The target is ThiS, a small sulfur carrier protein of thiamine biosynthesis, here from Actinomycetota. The site is a face of short strands and loops, where hydrophobic side chains lie beside charged ones.

Target sequence: MQVIINGEARDVPPATTVADVVRSLTSAANGVAVAVNDQVVPRTGWADTAIGPDDRVDVLTAVQGG

The binder is an antibody Fv, which starts as: VH: QVQLQESGPGLVKPSETLSLTCTVSGGSIGSDAHLWGWIRQPPGKGLEWIGSIFESDFKVYNPSLKSRVTISVDTSKNQFSLKMNSMTAADTAVYYCARIKFLTPKSPGGGPQLFFDYWGQGTLVTVSS VL: QSALTQPPSVSGAPGQRVAISCTGSSAFLGGRDQVHWYQQLPRTAPKLLIYGSSKRPSGVPDRFSGSQSGTSASLVITGLQPEDEADYFCQSFDPSNLYVVFGTGTKVTVL

Predicted starting complex, target first:
């Protein structure tokens, strides 16, 4: 299925979660903020929030020189 | 409707630490899943972003202030806070707290955006000996 | 590379059209939907006026409009009214460096 991740169209498997998307973009354990369709998803909800077709996902990582 | 209110001292002596608190009402910091920020405005001048926080572990600061700024959140009190060390006369300003929303681009080629949808009334902090 | 720059002031008579530019580097203006605008009435806090370059929050009159093209964004006020006399700031965010910047500010004077 096609989704928009950080402004780029990408194909992801069915049943892809927010947790899967975050893992694909960063190895950081902390300092990550995620929104799906303009709504922030708390870390406790990442594993249980499935991505749907044409969803817009934004992942920000607080990188302080790292 | 969400409302934000700054509280803290209006007068700080040079070299001391500023400590401000923003109390959120009409919403919940822990469950409403928004980012929160501090902005300041010297009298008669423009707006300067200080920093932003989400869920205590996502913190970003203006690089020009980062060495002396700490933002924290207390979800049990529905508050978030600003500490700024080593205050000088140049830090005299109205300090605002604000709620931040994401904007996800509708088409490929753009990155995420953040904007400030609700602002506190502001509190003047004067640094004077 | 540079901050968001706005004209220091613009003016117009009641009923006229004024435009406020916001210019800067491609880090802040190179994409789409990147610019947000705030109105600050005298001695009050800023208020969100436009987000995503062209969207109006509920309660903002349609005489306020925004656009973005190239490395420039614009806020347009048509049907200028005395209550529009205020300071106006653009704002953007660089997601690569996690940096929020406000424009230099524009005072709108209603003649």
């Amino acid at each position: 299925m096609q989704v928009i991740i950080n402004g780029e169209a990408r194909d992801v498997p069915p049943a892809t979660t927010v947790a899967d998307v975050v893992r694909s973009l960063t190895s950081a354990a902390n300092g990550v903020a995620v929104a799906v369709n303009d709504q922030v998803v708390p870390r406790t909800g990442w594993a249980d929030t499935a991505i749907g077709p044409d969803d817009r996902v934004d992942v920000l990582t607080a990188v302080q020189g790292g | 409707q969400v409302q934000l209110q700054e509280s803290g001292p209006g007068l700080v002596k040079p070299s001391e630490t500023l400590s401000l608190t923003c109390t959120v009402s009409g919403g919940s910091i822990g469950s409403d899943a928004h980012l929160w920020g501090w902005i300041r405005q010297p009298p008669g001048k423009g707006l300067e972003w200080i920093g932003s926080i989400f869920e205590s572990d996502f913190k970003v600061y203006n690089p020009s202030l980062k060495s002396r700024v700490t933002i924290s959140v207390d979800t049990s009190k529905n508050q978030f806070s600003l500490k700024m060390n080593s205050m000088t006369a140049a830090d005299t300003a109205v300090y605002y707290c604000a709620r931040i929303k994401f904007l996800t681009p509708k088409s490929p080629g753009g990155g995420p955006q953040l904007f400030f949808d609700y602002w506190g009334q502001g509190t003047l902090v004067t640094v004077s000996s | 590379q540079s901050a968001l720059t706005q004209p220091p002031s613009v003016s117009g008579a009641p009923g006229q059209r004024v435009a406020i530019s916001c210019t800067g580097s491609s880090a802040f203006l190179g994409g789409r939907d990147q610019v947000h605008w705030y109105q600050q009435l005298p001695r009050t806090a800023p208020k969100l006026l436009i987000y995503g370059s062209s969207k109006r929050p509920s309660g903002v009159p349609d005489r306020f409009s925004g656009s973005q093209s190239g490395t420039s964004a614009s806020l347009v006020i048509t049907g200028l009214q005395p209550e529009d006399e205020a300071d106006y700031f653009c704002q953007s965010f660089d997601p690569s460096n996690l940096y929020v910047v406000f424009g230099t500010g524009t005072k709108v004077t209603v003649l």

All structures and outcomes here are predicted by computation, and none is measured. Numbering runs sequentially along each chain, without an antibody scheme. Binder residues are marked heavy or light, and unmarked residues are the target's.

At the start, CDR-H2 lies against N30 to A33, P42 and R43, CDR-H3 reaches across V40, L60, D38 and D58, and CDR-L3 meets L60 and A62. Each step mutates the best design so far, the incumbent.

## Step 1: heavy 54, 106 and 115

Heavy F54A, heavy K106R and heavy F115L together score level with the incumbent, which stays. Removing the CDR-H2 ring loses packing on V40 and P42, while neither CDR-H3 replacement holds a contact. However, heavy A33 gains a backbone hydrogen bond with V40 and heavy L35 settles against that valine, which may offset the loss.

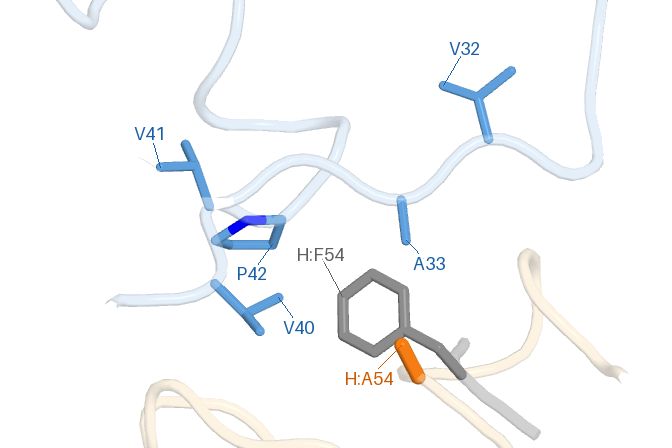
Heavy F54A near V32, A33, V40 and P42, with the old side chain gray, the new one orange and target residues blue. Throughout, dashed lines are the polar contacts of just the one model drawn; the text follows the consensus of the predictions, so the two can differ.

## Step 2: heavy 60 and 102, light 95

With heavy V60I, heavy F102M and light P95A, the score is essentially unchanged, and none is kept. Heavy I60 still meets A62, and light 95 only grazes L60 either way. In CDR-H3, methionine keeps A35 and L60 but gives up V40, suggesting that a flexible hydrophobic chain can do much of the ring's job.

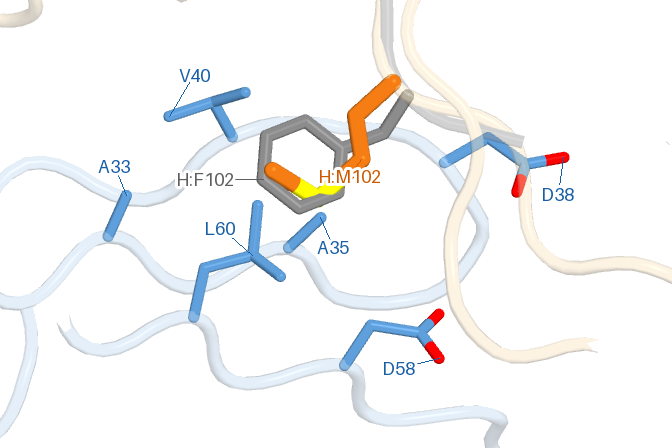
Heavy F102M beside A35, V40 and L60.

## Step 3: heavy 112

Heavy P112A scores above the incumbent and replaces it. This CDR-H3 proline lies against D58 and L60, whereas alanine reaches only D58. Elsewhere in the loop, heavy K106 now packs against R56 and heavy P108 against I4. Releasing the proline's backbone constraint may let the loop settle better.

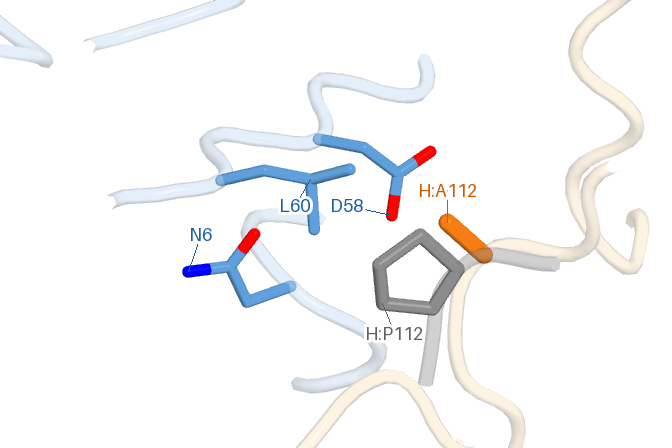
Heavy P112A with N6, D58 and L60.

## Step 4: heavy 57, 105 and 110

The combination of heavy D57N, heavy P105L and heavy G110L is strongly disfavored by the calculation. No reliable placement emerges, so only the old contacts offer clues. Heavy D57 has a backbone hydrogen bond with G31 and a salt bridge with R43, and neutral asparagine cannot keep the latter. The leucines also add bulk where CDR-H3 skims the target, so the cause remains open.

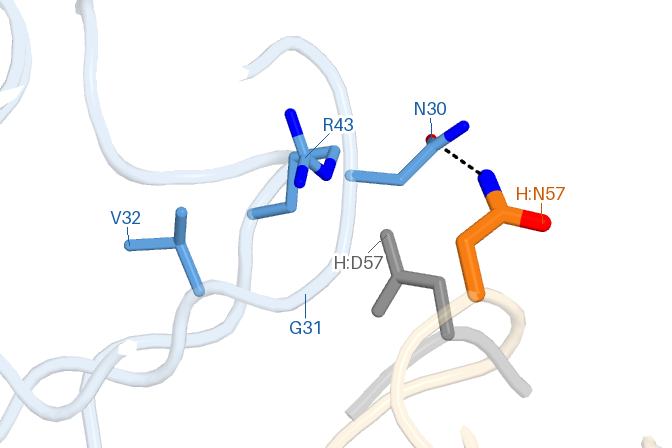
Heavy D57N with N30, G31, V32 and R43.

## Step 5: heavy 54

Heavy F54A, now alone, scores below the incumbent. Packing on V40 and P42 gives way to a faint touch on A33. Heavy V60 also loses A62, and heavy T104 loses a backbone hydrogen bond to R56. The ring appears useful for covering this hydrophobic patch, and the compensating contacts of step 1 do not appear here.

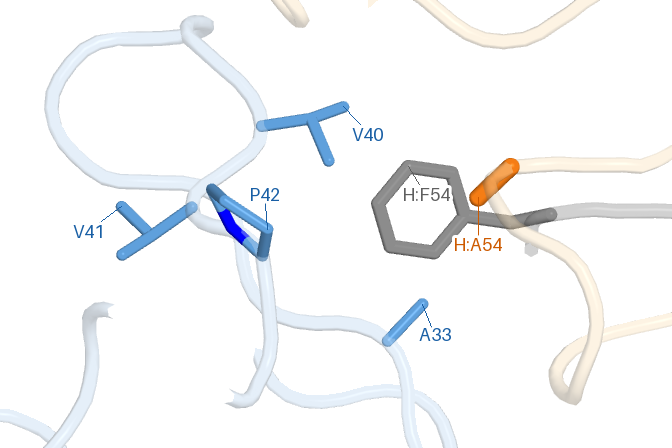
Heavy F54A with A33, V40, V41 and P42.

## Step 6: heavy 55, 102 and 104

With heavy E55Y, heavy F102Q and heavy T104M, the modelled interface deteriorates sharply, and the binder can no longer be placed with confidence. In the incumbent, heavy E55 rests on P42, heavy F102 covers A35, V40 and L60, and heavy T104 hydrogen bonds to D38 and D58. Glutamine would put a polar amide on a greasy surface, and methionine has no hydroxyl for the aspartates. Either could hurt, but neither is tested alone.

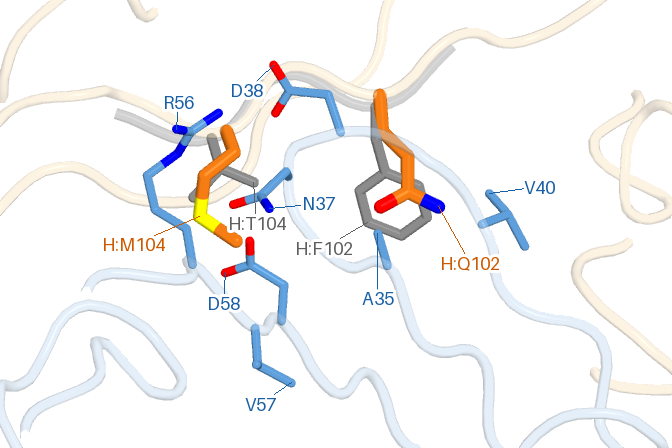
Heavy F102Q and heavy T104M, laid onto the earlier design's pose, near A35, D38, V40 and D58.

## Step 7: heavy 105 and 106, light 96

With heavy P105A, heavy K106R and light S96N, the modelled interface improves greatly, and all three are carried forward. Heavy P105 only brushes R56, but alanine makes a backbone hydrogen bond to D58, plausibly through the amide hydrogen that proline lacks. Heavy R106 adds a salt bridge with D38, though it still lies against the like-charged R56. Light N96 has no lasting contact.

Nearby, heavy T104 gains A35 and N37 while losing its backbone bond to R56, heavy F102 trades D38 for D58, and heavy P108 leaves I4. This step alone cannot divide the credit.

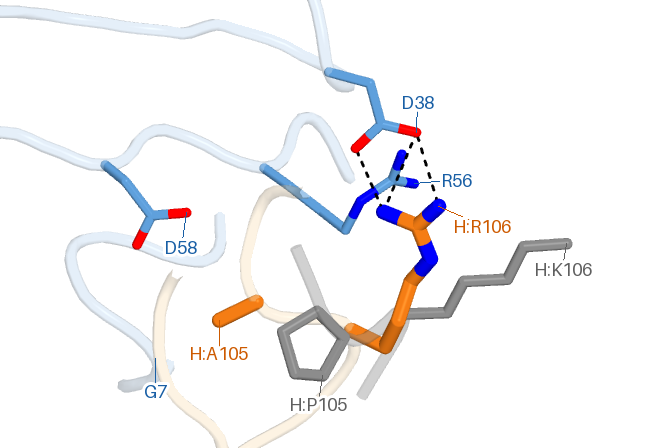
Heavy K106R and heavy P105A with G7, D38, R56 and D58.

## Step 8: heavy 33 and 56, light 97

Heavy A33G, heavy S56E and light N97L are disfavored as a set. In CDR-H1, glycine exchanges alanine's packing on V40 and P42 for a backbone hydrogen bond with V40. Heavy F54 moves off the same pair toward A33 and L60, and heavy D57 loses its bond with G31. Heavy E56 stays out of contact, and light L97 merely skims the target's C-terminal tail.

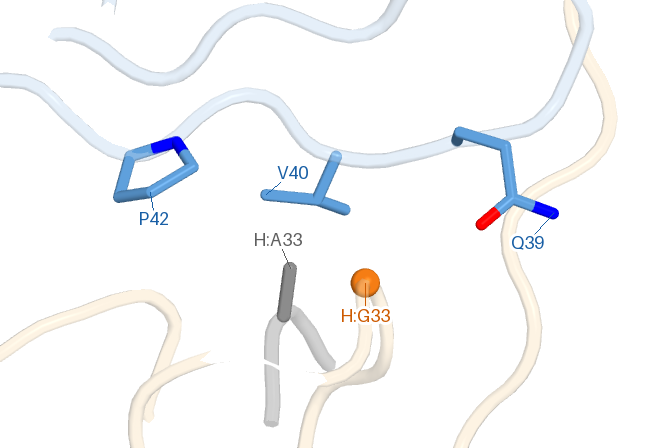
Heavy A33G beside Q39, V40 and P42.

## Step 9: heavy 33, 59 and 102

Heavy A33G, this time with heavy K59V and heavy F102M, scores below the incumbent. Heavy 59 loses a marginal touch on A62, and methionine keeps the hydrophobic contacts but not D58. The rearrangement of step 8 recurs, with heavy F54 leaving V40 and P42 and the G31 bond breaking. That makes the shared glycine the likely cause, although it is never isolated.

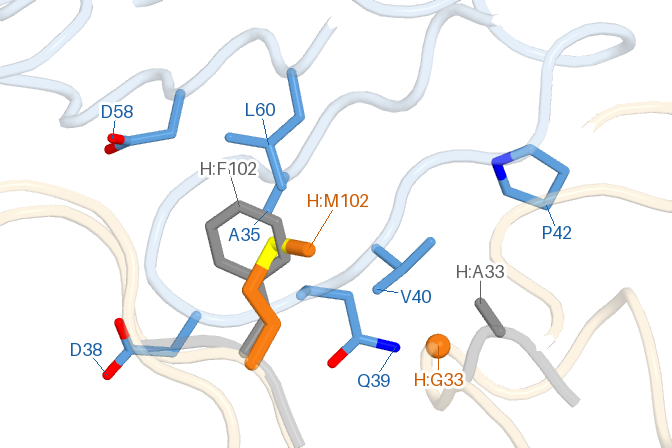
Heavy F102M and heavy A33G with A35, V40, P42, D58 and L60.

## Step 10: heavy 58, 102 and 109

Heavy F58R, heavy F102Y and heavy G109N score far below the incumbent, yielding no dependable model of the complex. Heavy F58 normally covers G31, V32, A33, L60 and A62, a largely nonpolar surface that probably suits arginine poorly. Tyrosine adds a hydroxyl to a closely packed ring, and asparagine might disturb the backbone bond between heavy G109 and G7. Their effects cannot be separated.

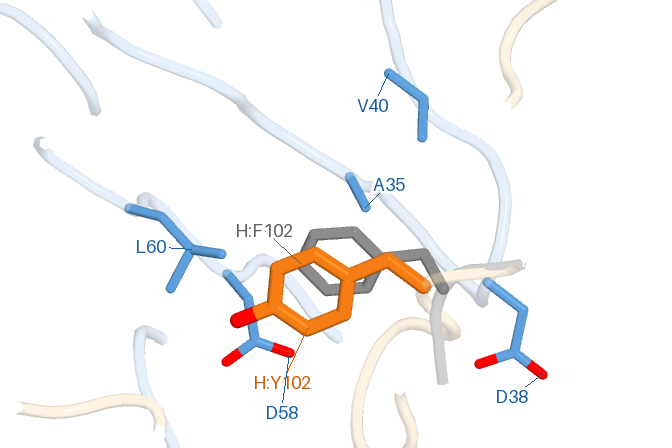
Heavy F102Y, laid onto the earlier design's pose, among A35, D38, V40, D58 and L60.

## Step 11: light 94

Light D94N makes no appreciable difference to the score and is not kept. Neither side chain at this CDR-L3 position holds a target contact, so the charge seems to matter little. Heavy V60 loses A62 without evident cost.

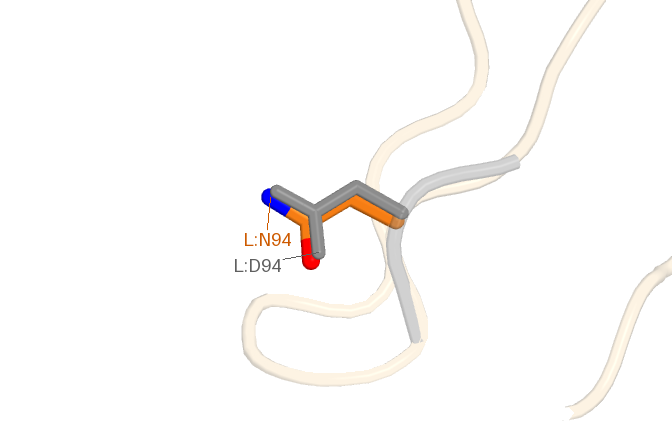
Light D94N, with no target residue near enough to draw.

## Step 12: heavy 105

Heavy A105P is strongly disfavored by the calculation. Restoring proline replaces the backbone hydrogen bond to D58 with a slight touch on R56. Heavy T104 loses A35 and N37, and heavy F102 returns from D58 to D38. Since heavy R106 and light N96 remain, this isolates heavy 105 and suggests that alanine, with its free backbone NH, supplies much of the gain in step 7.

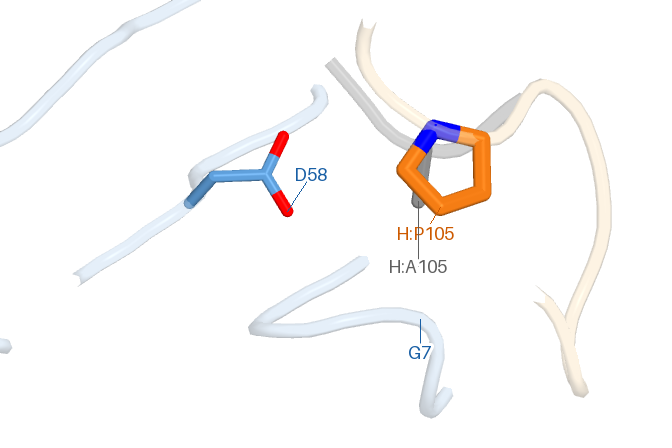
Heavy A105P with G7 and D58.

## Step 13: heavy 110

Heavy G110Q scores on a par with the incumbent, so glycine stays. Both residues only brush N6 and G7, and heavy F54 picks up a contact with A33. This part of CDR-H3 seems to have room for a side chain but little for it to grip.

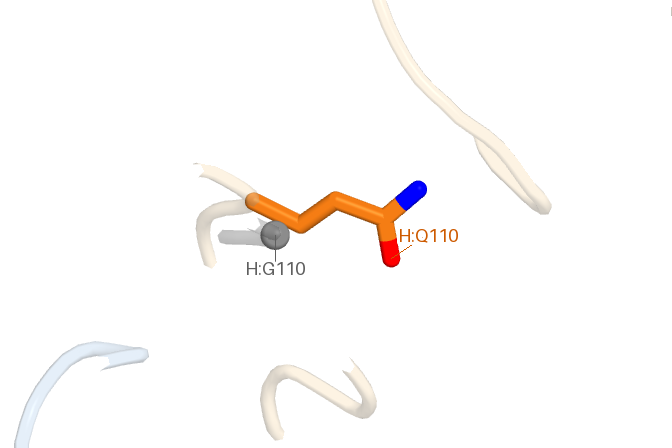
Heavy G110Q, with no target residue close enough to show.

## Step 14: heavy 54 and 57, light 98

Under heavy F54S, heavy D57G and light L98F, the modelled interface deteriorates severely and the binder shifts on the target. Both CDR-H2 positions disengage, giving up the V40 and P42 packing, the G31 hydrogen bond and the R43 salt bridge. Light F98 retains L60 but not A62. Losing two neighboring anchors could explain the movement, though the bulkier light chain residue may contribute.

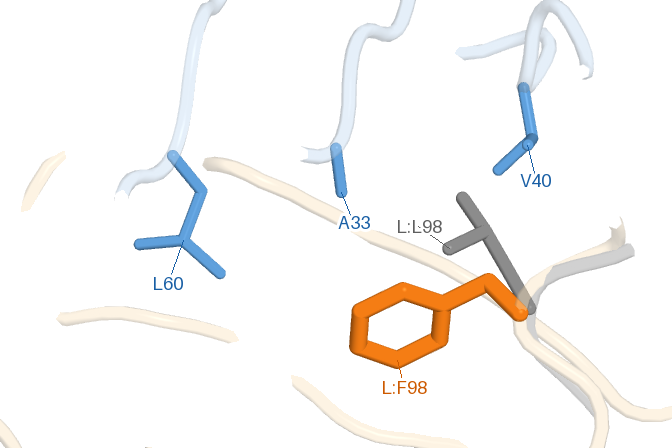
Light L98F near A33, V40 and L60, with the old binder laid onto the new pose.

## Step 15: heavy 102 and 104, light 97

Heavy F102L, heavy T104S and light N97E together score far below the incumbent. Leucine keeps A35, V40 and L60 but misses D58. Serine still hydrogen bonds to the target backbone, yet loses threonine's packing on A35, V36, N37 and D58 and its bonds to the D38 and R56 side chains. Light E97 makes no stable contact. The two smaller CDR-H3 residues probably fill the site less well, however conservative they look.

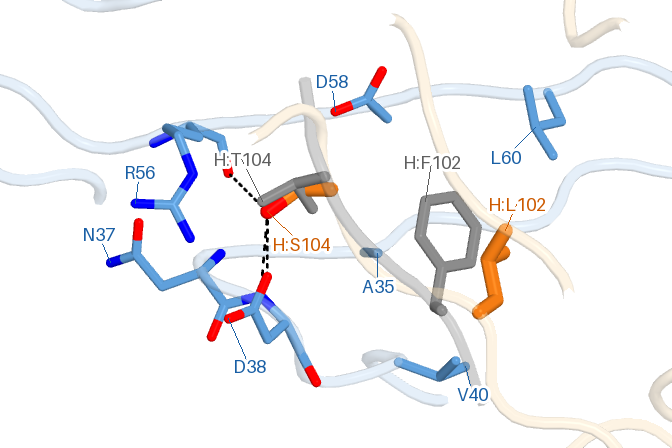
Heavy T104S and heavy F102L with A35, N37, D38, R56, D58 and L60.

## The resulting design

The best design is the incumbent from step 7, carrying heavy P105A, heavy K106R, heavy P112A and light S96N. It scores far above the start, and its interface is predicted with confidence.

Final sequence: VH: QVQLQESGPGLVKPSETLSLTCTVSGGSIGSDAHLWGWIRQPPGKGLEWIGSIFESDFKVYNPSLKSRVTISVDTSKNQFSLKMNSMTAADTAVYYCARIKFLTARSPGGGAQLFFDYWGQGTLVTVSS VL: QSALTQPPSVSGAPGQRVAISCTGSSAFLGGRDQVHWYQQLPRTAPKLLIYGSSKRPSGVPDRFSGSQSGTSASLVITGLQPEDEADYFCQSFDPNNLYVVFGTGTKVTVL

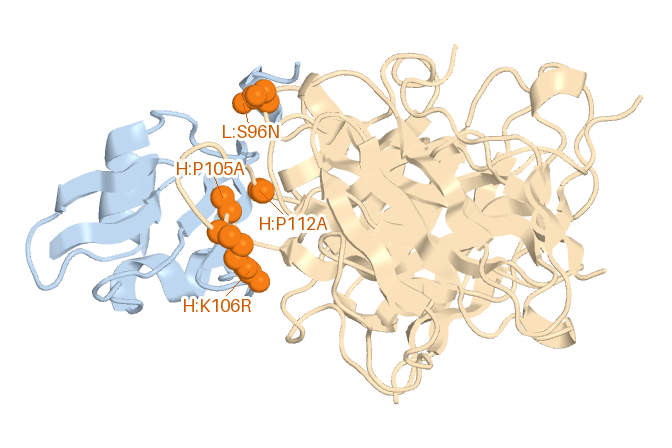
The whole final complex, with the target pale blue, the binder pale orange and side chains that differ from the start as orange spheres.

## What this target wants

The predictions favor a CDR-H3 whose backbone can engage the strand carrying D58. The clearest evidence is for alanine over proline at heavy 105, with a smaller benefit from the same exchange at heavy 112. Threonine at heavy 104 combines packing with hydrogen bonds to D38 and R56. Arginine at heavy 106 pairs with D38, though its own contribution is unproven.

They also favor hydrophobic cover across the adjoining surface: heavy A33 and heavy F54 on V40 and P42, heavy F58 over A33, L60 and A62, and heavy F102 on A35, V40 and L60, where methionine is tolerated in one background. Light F93 and light L98 complete the packing on L60, while an acidic heavy D57 pairs with R43.

The calculation argues against proline at heavy 105 and, depending on context, against shrinking heavy F54. On the weaker evidence of combined mutations, it also disfavors glycine at heavy 33, polar groups at heavy 58 or heavy 102, and replacing heavy D57 or heavy T104.